Scientist: The target is bacterial thioesterase-3: MEYLTEIKVRGYHADFYGHVNNARYLEFFEEDRWAHLESNIDLMEWVAKGQIFLVVNINVNYRKAVGVGEIINVSTEIEKIGSKSAVLLQKIVLKRTGEVAADARITFVIADRSGRAMALEGEVREQIERLGSSVLN

The starting design is an antibody Fv: VH: QVQLVQSGAEVKKPGASVKVSCKASGYNFTVKFINWVRQAPGQGLEWMGEISPSSGKTYYDEKFQGRVTMTRDTSISTAYMELSRLRSDDTAVYYCARIRGMTKGSLAYWGQGTTVTVSS VL: DIQMTQSPSFLSASVGDRVTITCRASQSIKKALAWYQQKPEKAPKRLIYKAYPSESGVPSRFSGSGSGTEFTLTISSLQPEDFATYYCQQSNKWPLTFGQGTKLEIK

Predicted complex (target, then binder):
């Protein structure tokens, strides 16, 4: 599995007892989502169109505590593209053991300037589908 | 686990068409583009194009534009590549492939290949 | 299109040898390069894609380096299962293009 996001866990990620705080896992997931978006989407073009990538639900399972000094890898895959929302499947994996430390389903929408979710059709749907494309430019 | 299983070998005459199938399993077929790559005997790999299974939108390498048609049937998780007006230099093994995760430009999952022989 | 040129086209080596295969792009592809291994009558198998911080499922004797227009695949200690044809592929610009291949044979 190739990974865009690899993080060495530092003391500032962890609580007093040396394990990653649960909110930090969400930040690690977000880092990888942005890594993929930046490689696939012209963010300035989206902003100019008034379109906003907006997370509306995160369902996370914390499976293993992660200690300071561990190296983690974050992965993101498209699980589903629906009519108004899409779902990403994200995982945090311990590099040393290959074990899944956390996994999450991230539901997102594309919002217009008023903040309303847009139907995933036409050009908007093509942009999301291109996350699964092998074509870079 | 992800699998891409292709249709069997084909023998065709020049001027005919061939349609190769690629059945996907182990993932949501609609969210990953299917790529087609061919390899002539003793030669290297040549990317032909890709299709979005969700919308059916296609992207073809310019050299195949006008002769290739990529389609899919989402109800059976199957992609198709049809090449028309076959010539002897279309003799090749044809592969379907897709990326792993959302990492572009690198084909991690490959079908077993379909040999197409074009001879008179 | 970006043309990819591999050298050598053919390489004969013994088990335990260190071997090096190079790949040159006709214009900069930054770090957007993949290496594939292909055995006779088999589909290509991806070995390396970019210098990602983490690469799994590939023996540690395989390493890749380079950026811009010049790239190298190194096998530090050749094993019997490594005799195959190797391809580089650029992914920086459409369409995806492959090198012509390097056939690695046992001496």
């Amino acid at each position: 599995m190739e990974y865009l996001t690899e993080i060495k866990v530092r003391g500032y990620h962890a609580d007093f007892y040396g394990h990653v705080n649960n909110a930090r896992y969400l930040e690690f997931f977000e880092e990888d989502r942005w890594a993929h978006l930046e490689s696939n989407i012209d963010l300035m073009e989206w902003v100019a169109k008034g379109q906003i990538f907006l997370v509306v639900n995160i369902n996370v399972n914390y499976r293993k505590a992660v200690g300071v000094g561990e190296i983690i890898n974050v992965s993101t895959e498209i699980e589903k593209i629906g009519s108004k929302s899409a779902v990403l499947l994200q995982k945090i994996v311990l590099k040393r053991t290959g074990e899944v430390a956390a996994d999450a389903r991230i539901t997102f929408v594309i919002a217009d300037r008023s903040g309303r979710a847009m139907a995933l059709e036409g050009e908007v749907r093509e942009q999301i589908e291109r996350l699964g494309s092998s074509v870079l430019n | 686990q992800v699998q891409l299983v292709q249709s069997g070998a084909e023998v065709k005459k020049p001027g005919a068409s061939v349609k190769v199938s690629c059945k996907a399993s182990g993932y949501n077929f609609t969210v990953k583009f299917i790529n087609w790559v061919r390899q002539a005997p003793g030669q290297g790999l040549e990317w032909m194009g890709e299709i979005s299974p969700s919308s059916g939108k296609t992207y073809y390498d310019e050299k195949f534009q006008g002769r290739v048609t990529m389609t899919r049937d989402t109800s059976i998780s199957t992609a198709y590549m049809e090449l028309s007006r076959l010539r002897s230099d279309d003799t090749a093994v044809y592969y379907c492939a897709r990326i792993r995760g959302m990492t572009k430009g690198s084909l991690a999952y490959w079908g077993q290949g379909t040999t197409v022989t074009v001879s008179s | 299109d970006i043309q990819m040129t591999q050298s050598p086209s053919f390489l004969s080596a013994s088990v335990g040898d260190r071997v090096t295969i190079t790949c040159r792009a006709s214009q900069s592809i930054k770090k957007a390069l993949a290496w594939y291994q292909q055995k006779p009558e088999k589909a290509p198998k991806r070995l390396i894609y970019k210098a990602y911080p983490s690469e799994s499922g590939v023996p540690s004797r395989f390493s890749g380096s380079g950026s811009g227009t010049e790239f190298t695949l190194t096998i530090s200690s050749l094993q019997p299962e490594d005799f195959a044809t190797y391809y580089c592929q650029q992914s920086n610009k459409w369409p995806l293009t492959f090198g012509q291949g390097t056939k690695l044979e046992i001496k």

How does it sit?

Colleague: Every structure and binding outcome here is computed, not measured. Binder residues are marked HC or LC for heavy or light chain, numbered sequentially along each; unmarked residues are the target's.

HC Phe33, HC Glu50 and HC Ile99 hold the target loop from Gly132 to Val135. CDR-H2 meets the preceding helix at Glu126 and Glu129, HC Val31 lies against the strand around Lys80, and the light chain reaches the target's N-terminus.

Scientist: Are HC Thr103→Gly and LC Asn92→Asp together likely to make the binder stickier?

Colleague: Yes, it is predicted to be stickier, and both carry forward. HC Thr103 rests against Glu2, whereas the glycine makes a backbone-to-backbone hydrogen bond with Leu131, perhaps because it lets CDR-H3 bend more freely. LC Asn92 only grazes Leu136, and the aspartate has no lasting contact. Neither substitution can be credited alone.

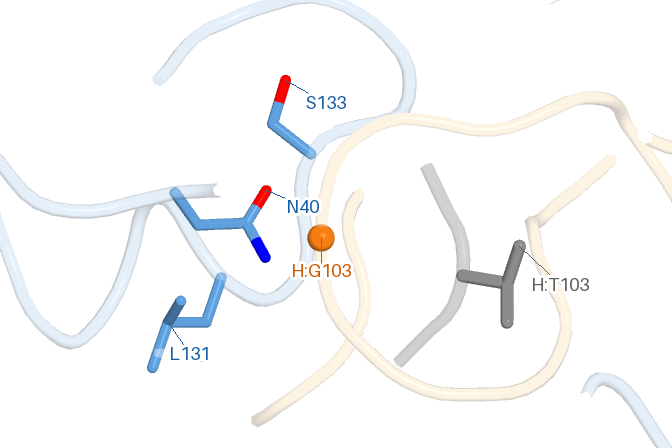
HC Thr103→Gly, with the old binder laid onto the new pose, the old side chain gray, the new residue orange, and target Asn40, Leu131 and Ser133 blue. Here and below, any dashes link polar atoms that lie close in one sampled model; the discussion ignores those that don't recur across predictions.

Scientist: Characterise the binding outcome of HC Glu50→Ser.

Colleague: Predicted binding is greatly impaired relative to the best design so far. The glutamate hydrogen-bonds to Ser133 and Ser134, including the latter's backbone. Serine is probably too short to do the same, though the variant cannot be placed reliably.

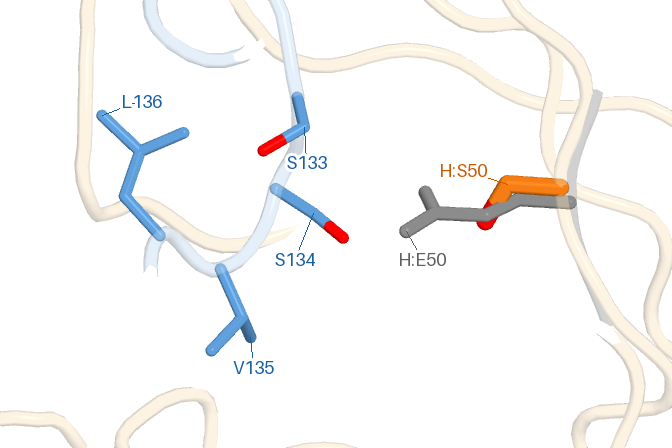
HC Glu50→Ser beside target Ser133, Ser134, Val135 and Leu136.

Scientist: Rate HC Ile99→Gly as positive, negative or null for affinity.

Colleague: Strongly negative, by prediction. The isoleucine lies against Gly132 and Ser134, and no dependable pose emerges without it. Glycine may both remove that supporting surface and loosen the base of CDR-H3.

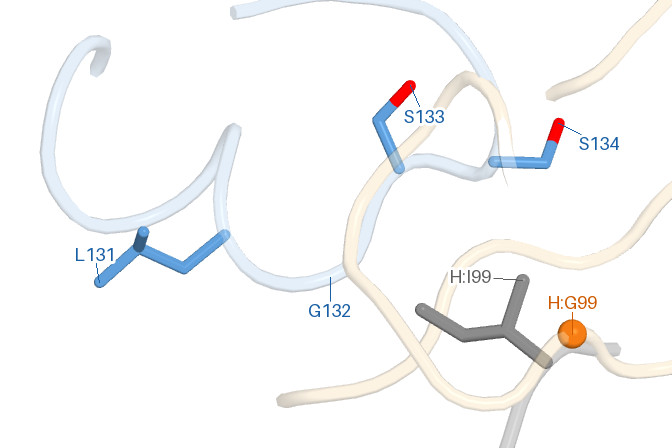
HC Ile99→Gly laid onto the earlier pose, with target Leu131 through Ser134.

Scientist: Does HC Ser54→His bind more tightly or more loosely than the best design so far?

Colleague: More loosely, in the model. The serine touches and hydrogen-bonds to Glu129. Histidine touches both Glu129 and Arg125 but bonds to the arginine instead, while HC Phe33 loses Arg130 and HC Trp47 loses Val135. The larger ring may nudge the binder out of position.

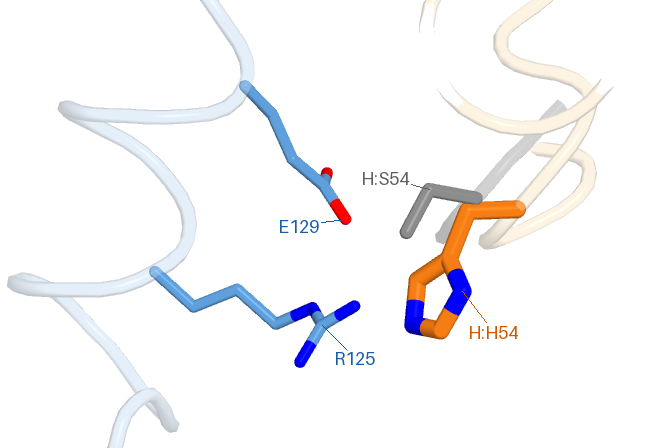
HC Ser54→His with target Arg125 and Glu129.

Scientist: Is LC Pro53→Lys an upgrade for binding?

Colleague: Yes, a predicted upgrade, and it is kept. The proline in CDR-L2 makes no persistent contact, while lysine lies against Tyr3 and hydrogen-bonds to its backbone. Its reach may help, as may freeing the loop from proline's constraint.

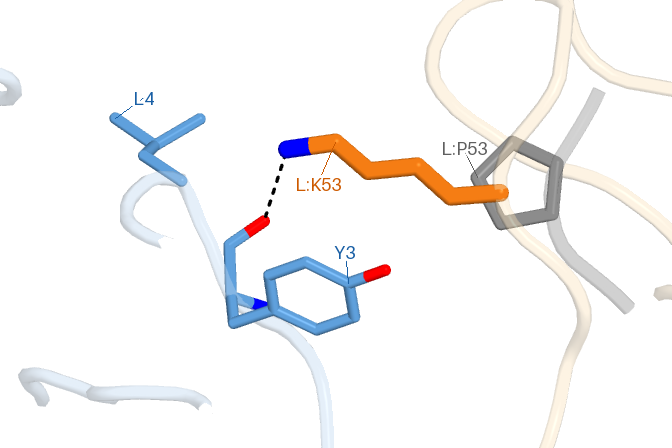
LC Pro53→Lys near target Tyr3 and Leu4.

Scientist: Is HC Lys57→Ala likely to make the binder stickier?

Colleague: No, it is expected to be far less sticky. This CDR-H2 lysine forms a salt bridge with Glu126 on the helix. Alanine has neither the charge nor the length for that, which plausibly explains the loss, although its pose is uncertain.

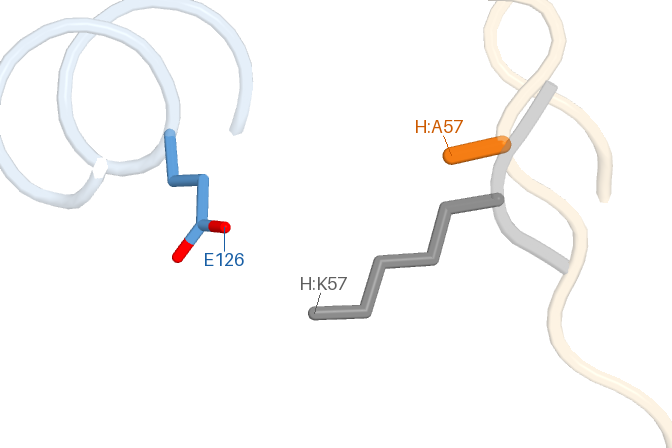
HC Lys57→Ala with target Glu126.

Scientist: How would you characterise HC Ser55→Trp?

Colleague: Severely impaired binding is predicted. The serine only brushes Glu129, and tryptophan spreads across Arg125, Glu126 and Glu129. Meanwhile HC Val31 loses its packing against Ile81, HC Phe33 against Arg130 and HC Glu50 against Ser133. A bulky aromatic on this charged helix seems to cost the fit elsewhere.

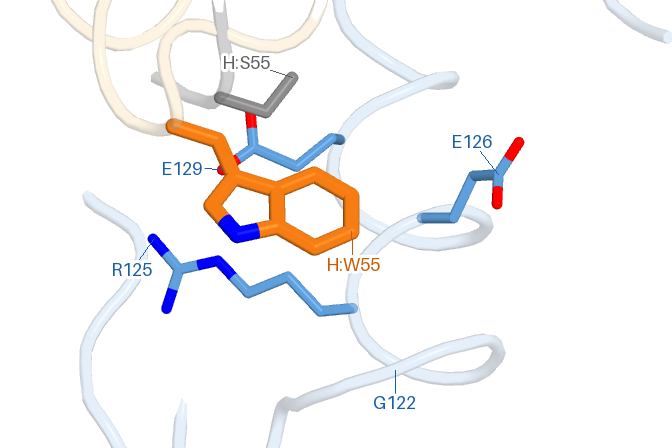
HC Ser55→Trp beside target Gly122, Arg125, Glu126 and Glu129.

Scientist: Rate HC Phe33→Leu with HC Glu50→Arg for affinity.

Colleague: Strongly negative, the model suggests, with no trustworthy pose. The CDR-H1 phenylalanine covers Glu129, Arg130, Gly132 and Ser133, and its backbone bonds to that of Gly132. Leucine lacks its broad face, and arginine reverses the charge facing Ser133 and Ser134. Either or both could be responsible.

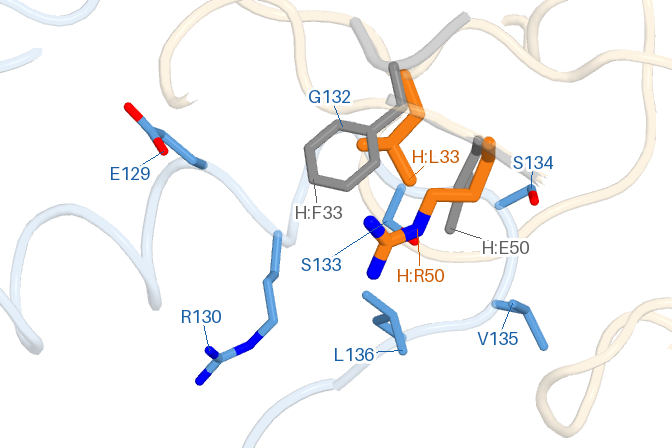
HC Phe33→Leu and HC Glu50→Arg laid onto the earlier pose, with target Glu129, Arg130 and Gly132 through Leu136.

Scientist: Does HC Gly105→Ser bind more tightly or more loosely?

Colleague: Neither; it is predicted to bind about as well, so glycine stays. Both residues make the backbone hydrogen bond with Ser134. Serine adds a bond to Glu2, but HC Lys104 stops resting against Ser134, and the effects may cancel.

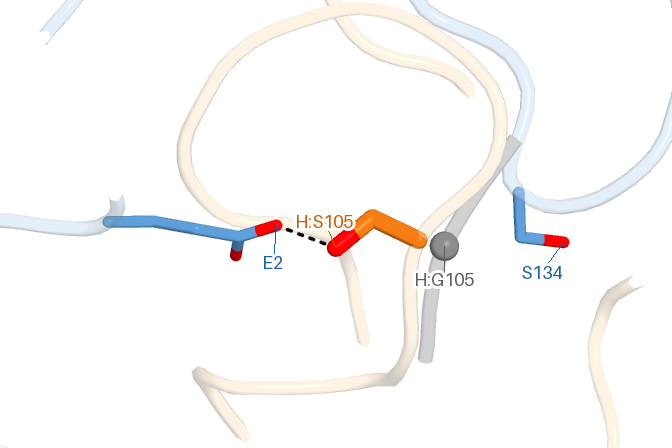
HC Gly105→Ser with target Glu2 and Ser134.

Scientist: Is HC Arg100→Asp an upgrade over the best design so far?

Colleague: Yes, a large predicted upgrade, and it carries forward. Both residues touch Met1 and Glu2, but aspartate also hydrogen-bonds to the Glu2 backbone, despite the nearby like charge. Further along CDR-H3, HC Met102 gives up Glu77, Ile78 and a backbone bond to His36 for Ile41 and a backbone bond to Asn40. HC Lys104 also gains a backbone bond with Asn40. This resettling of the loop may outweigh the repulsion.

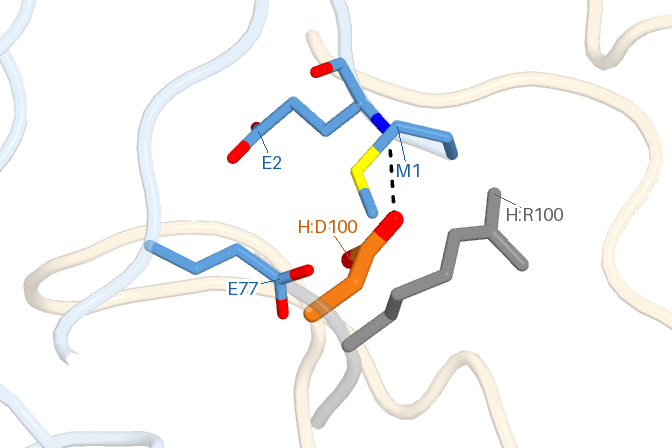
HC Arg100→Asp near target Met1, Glu2 and Glu77.

Scientist: Would HC Tyr59→Met with LC Lys53→Ile make it stickier?

Colleague: No, far less sticky in the prediction. The tyrosine leans on Leu136, while the lysine by now only skims Tyr3 and Leu4. Losing the aromatic ring may matter, but the variant's pose is unresolved and the two effects cannot be separated.

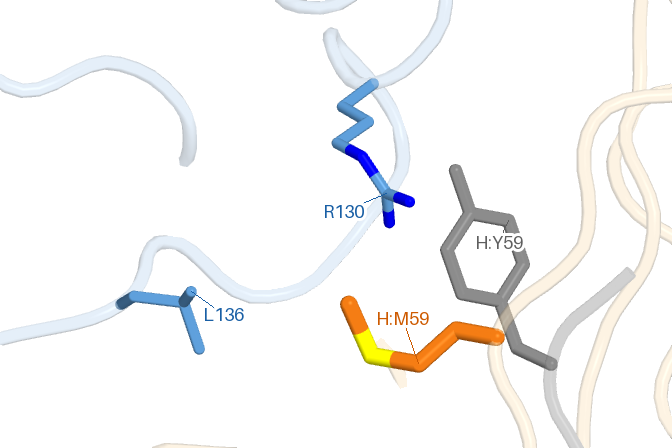
HC Tyr59→Met with target Arg130 and Leu136.

Scientist: Characterise the outcome of HC Lys104→Arg.

Colleague: Greatly impaired binding, as computed. Lysine lies along Ser134, Val135 and Leu136. Arginine keeps a backbone bond to Asn40 but loses that packing, and HC Tyr59 loses Leu136. With the charge unchanged, the likely issue is shape: the broad guanidinium group may not fit where lysine does.

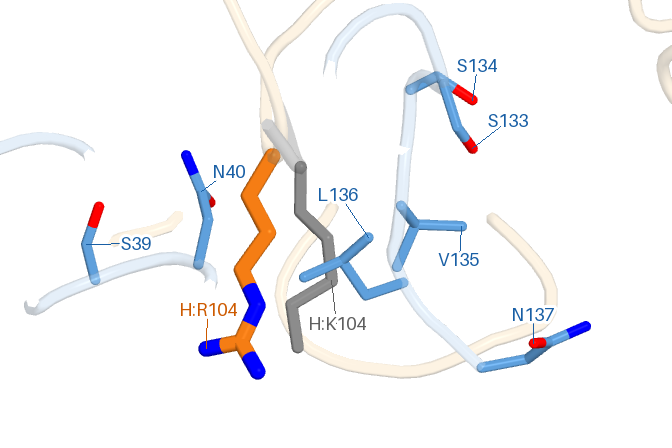
HC Lys104→Arg beside target Asn40 and Ser133 through Asn137.

Scientist: Is HC Gly101→Leu positive, negative or null?

Colleague: Strongly negative for predicted affinity. The glycine backbone hydrogen-bonds to Glu77 on the strand. The leucine variant has no reliable placement; its side chain may crowd that close approach or disfavor the turn of CDR-H3.

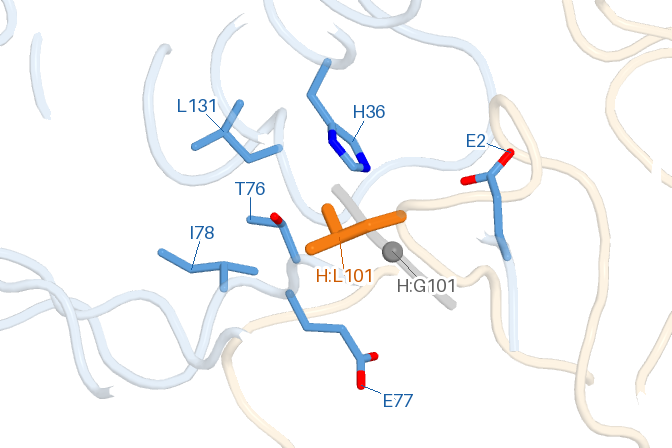
HC Gly101→Leu laid onto the earlier pose, with target His36, Thr76, Glu77, Ile78 and Leu131.

Scientist: With HC Ser54→Asn and HC Lys104→Ser, is binding tighter or looser?

Colleague: Much looser, as modelled. Asparagine still touches Glu129 but lacks the hydrogen bond. HC Ser104 loses the lysine's bond to Asn40 and its packing along the loop, merely grazing Glu2, Ser133 and Leu136. HC Trp47 also loses Val135. Both positions have already proved sensitive in the predictions, so both may contribute.

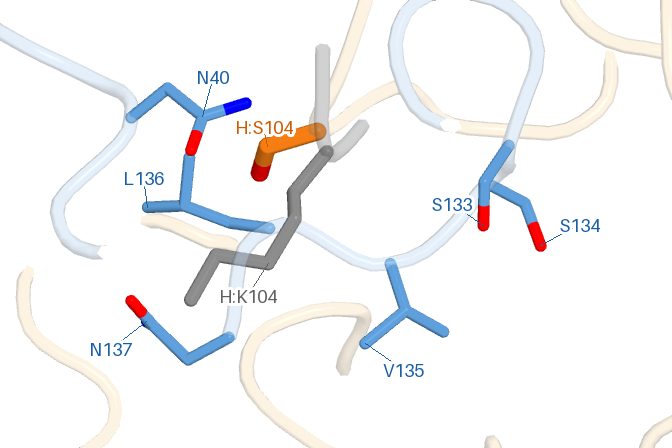
HC Lys104→Ser with target Asn40 and Ser133 through Asn137.

Scientist: Is LC Glu55→Gln an upgrade?

Colleague: No, a large predicted downgrade. This CDR-L2 glutamate hydrogen-bonds to the Met1 backbone, while glutamine holds no stable contact. LC Arg46 gains a salt bridge with Glu2, but HC Met102 loses Asn40 and Ile41. The two side chains are similar in size, so the negative charge probably matters, perhaps by attracting the target's terminal amino group.

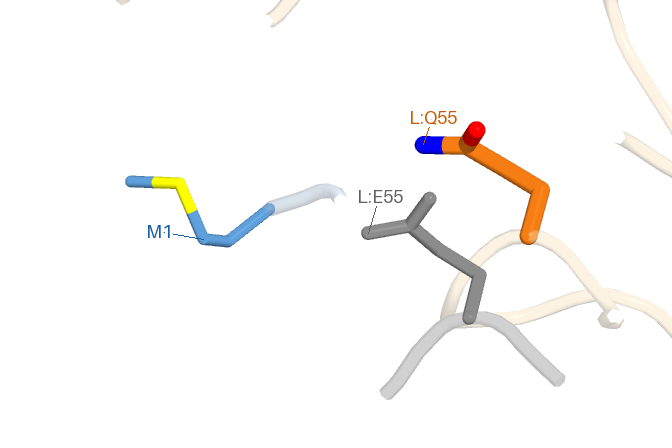
LC Glu55→Gln with target Met1.

Scientist: Is HC Glu50→Asn likely to make the binder stickier?

Colleague: No, it is predicted to be much less sticky. The bonds to Ser133 and Ser134 disappear, asparagine finds no lasting partner, and the binder sits differently. Like serine, it is polar but shorter and neutral, suggesting this site needs glutamate's reach, charge or both.

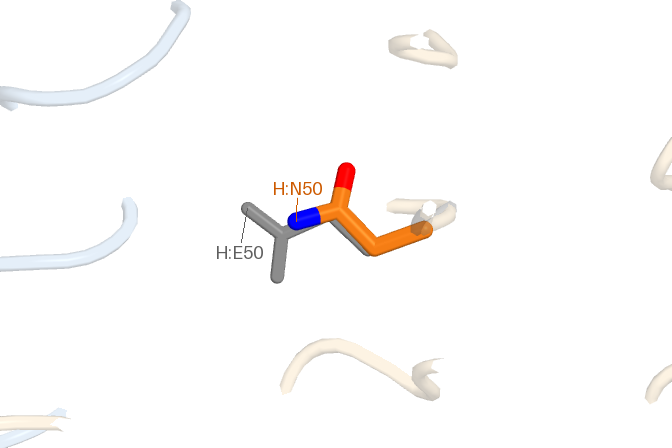
HC Glu50→Asn, with the old binder laid onto the new pose and no target residue close enough to draw.

Scientist: Characterise HC Asp100→Tyr together with LC Tyr49→Arg.

Colleague: Expected binding is severely impaired, and no convincing pose emerges. The aspartate bonds to the Glu2 backbone, while the framework residue LC Tyr49 rests against Glu2 and bonds to the Tyr3 backbone. Added bulk and altered charge may disturb this hold on the N-terminus, but neither substitution is isolated.

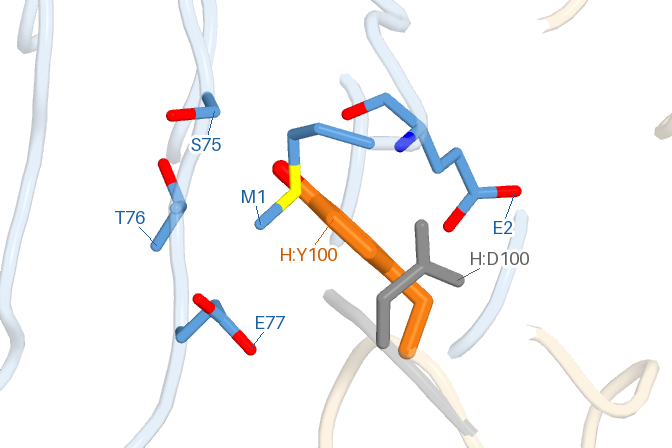
HC Asp100→Tyr laid onto the earlier pose, with target Met1, Glu2 and Ser75 through Glu77.

Scientist: Which design is best overall?

Colleague: The one combining HC Arg100→Asp, HC Thr103→Gly, LC Pro53→Lys and LC Asn92→Asp. Its interface is confidently modelled, and it is predicted to bind far better than the start: VH: QVQLVQSGAEVKKPGASVKVSCKASGYNFTVKFINWVRQAPGQGLEWMGEISPSSGKTYYDEKFQGRVTMTRDTSISTAYMELSRLRSDDTAVYYCARIDGMGKGSLAYWGQGTTVTVSS VL: DIQMTQSPSFLSASVGDRVTITCRASQSIKKALAWYQQKPEKAPKRLIYKAYKSESGVPSRFSGSGSGTEFTLTISSLQPEDFATYYCQQSDKWPLTFGQGTKLEIK

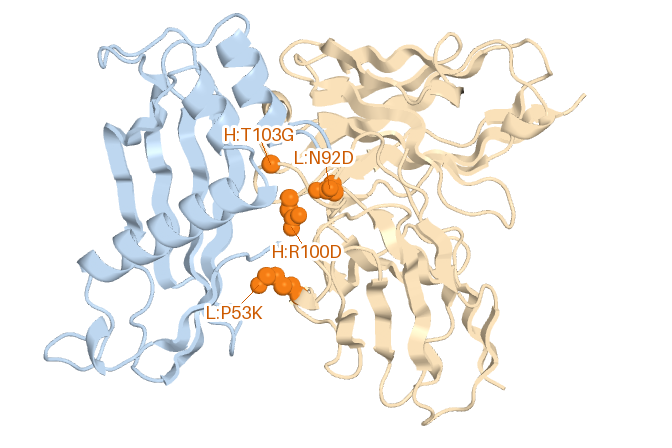
The whole final complex, with the target pale blue, the binder pale orange and side chains that differ from the start as orange spheres.

Scientist: What does this target want from a binder?

Colleague: The predictions favor a close hold on the loop from Gly132 to Leu136: a long, acidic HC Glu50 for hydrogen bonds, a hydrophobic HC Ile99 and a slender HC Lys104. Aromatic HC Phe33 and HC Tyr59 also line it, though they are changed only in paired substitutions. On the helix, the predictions favor positive HC Lys57 opposite Glu126, and small, polar HC Ser54 and HC Ser55 beside Glu129.

At the N-terminus, they favor acidic HC Asp100 and LC Glu55 bonding to the target backbone. LC Lys53 is preferred to proline, although its contact fades later. In CDR-H3, they favor HC Gly101 and, on paired evidence only, HC Gly103, flanking HC Met102 as it packs among Ile41, Leu88 and Leu131.

They disfavor bulk against the helix, removing the charge at HC Glu50, HC Lys57 or LC Glu55, and even a seemingly conservative arginine in place of HC Lys104.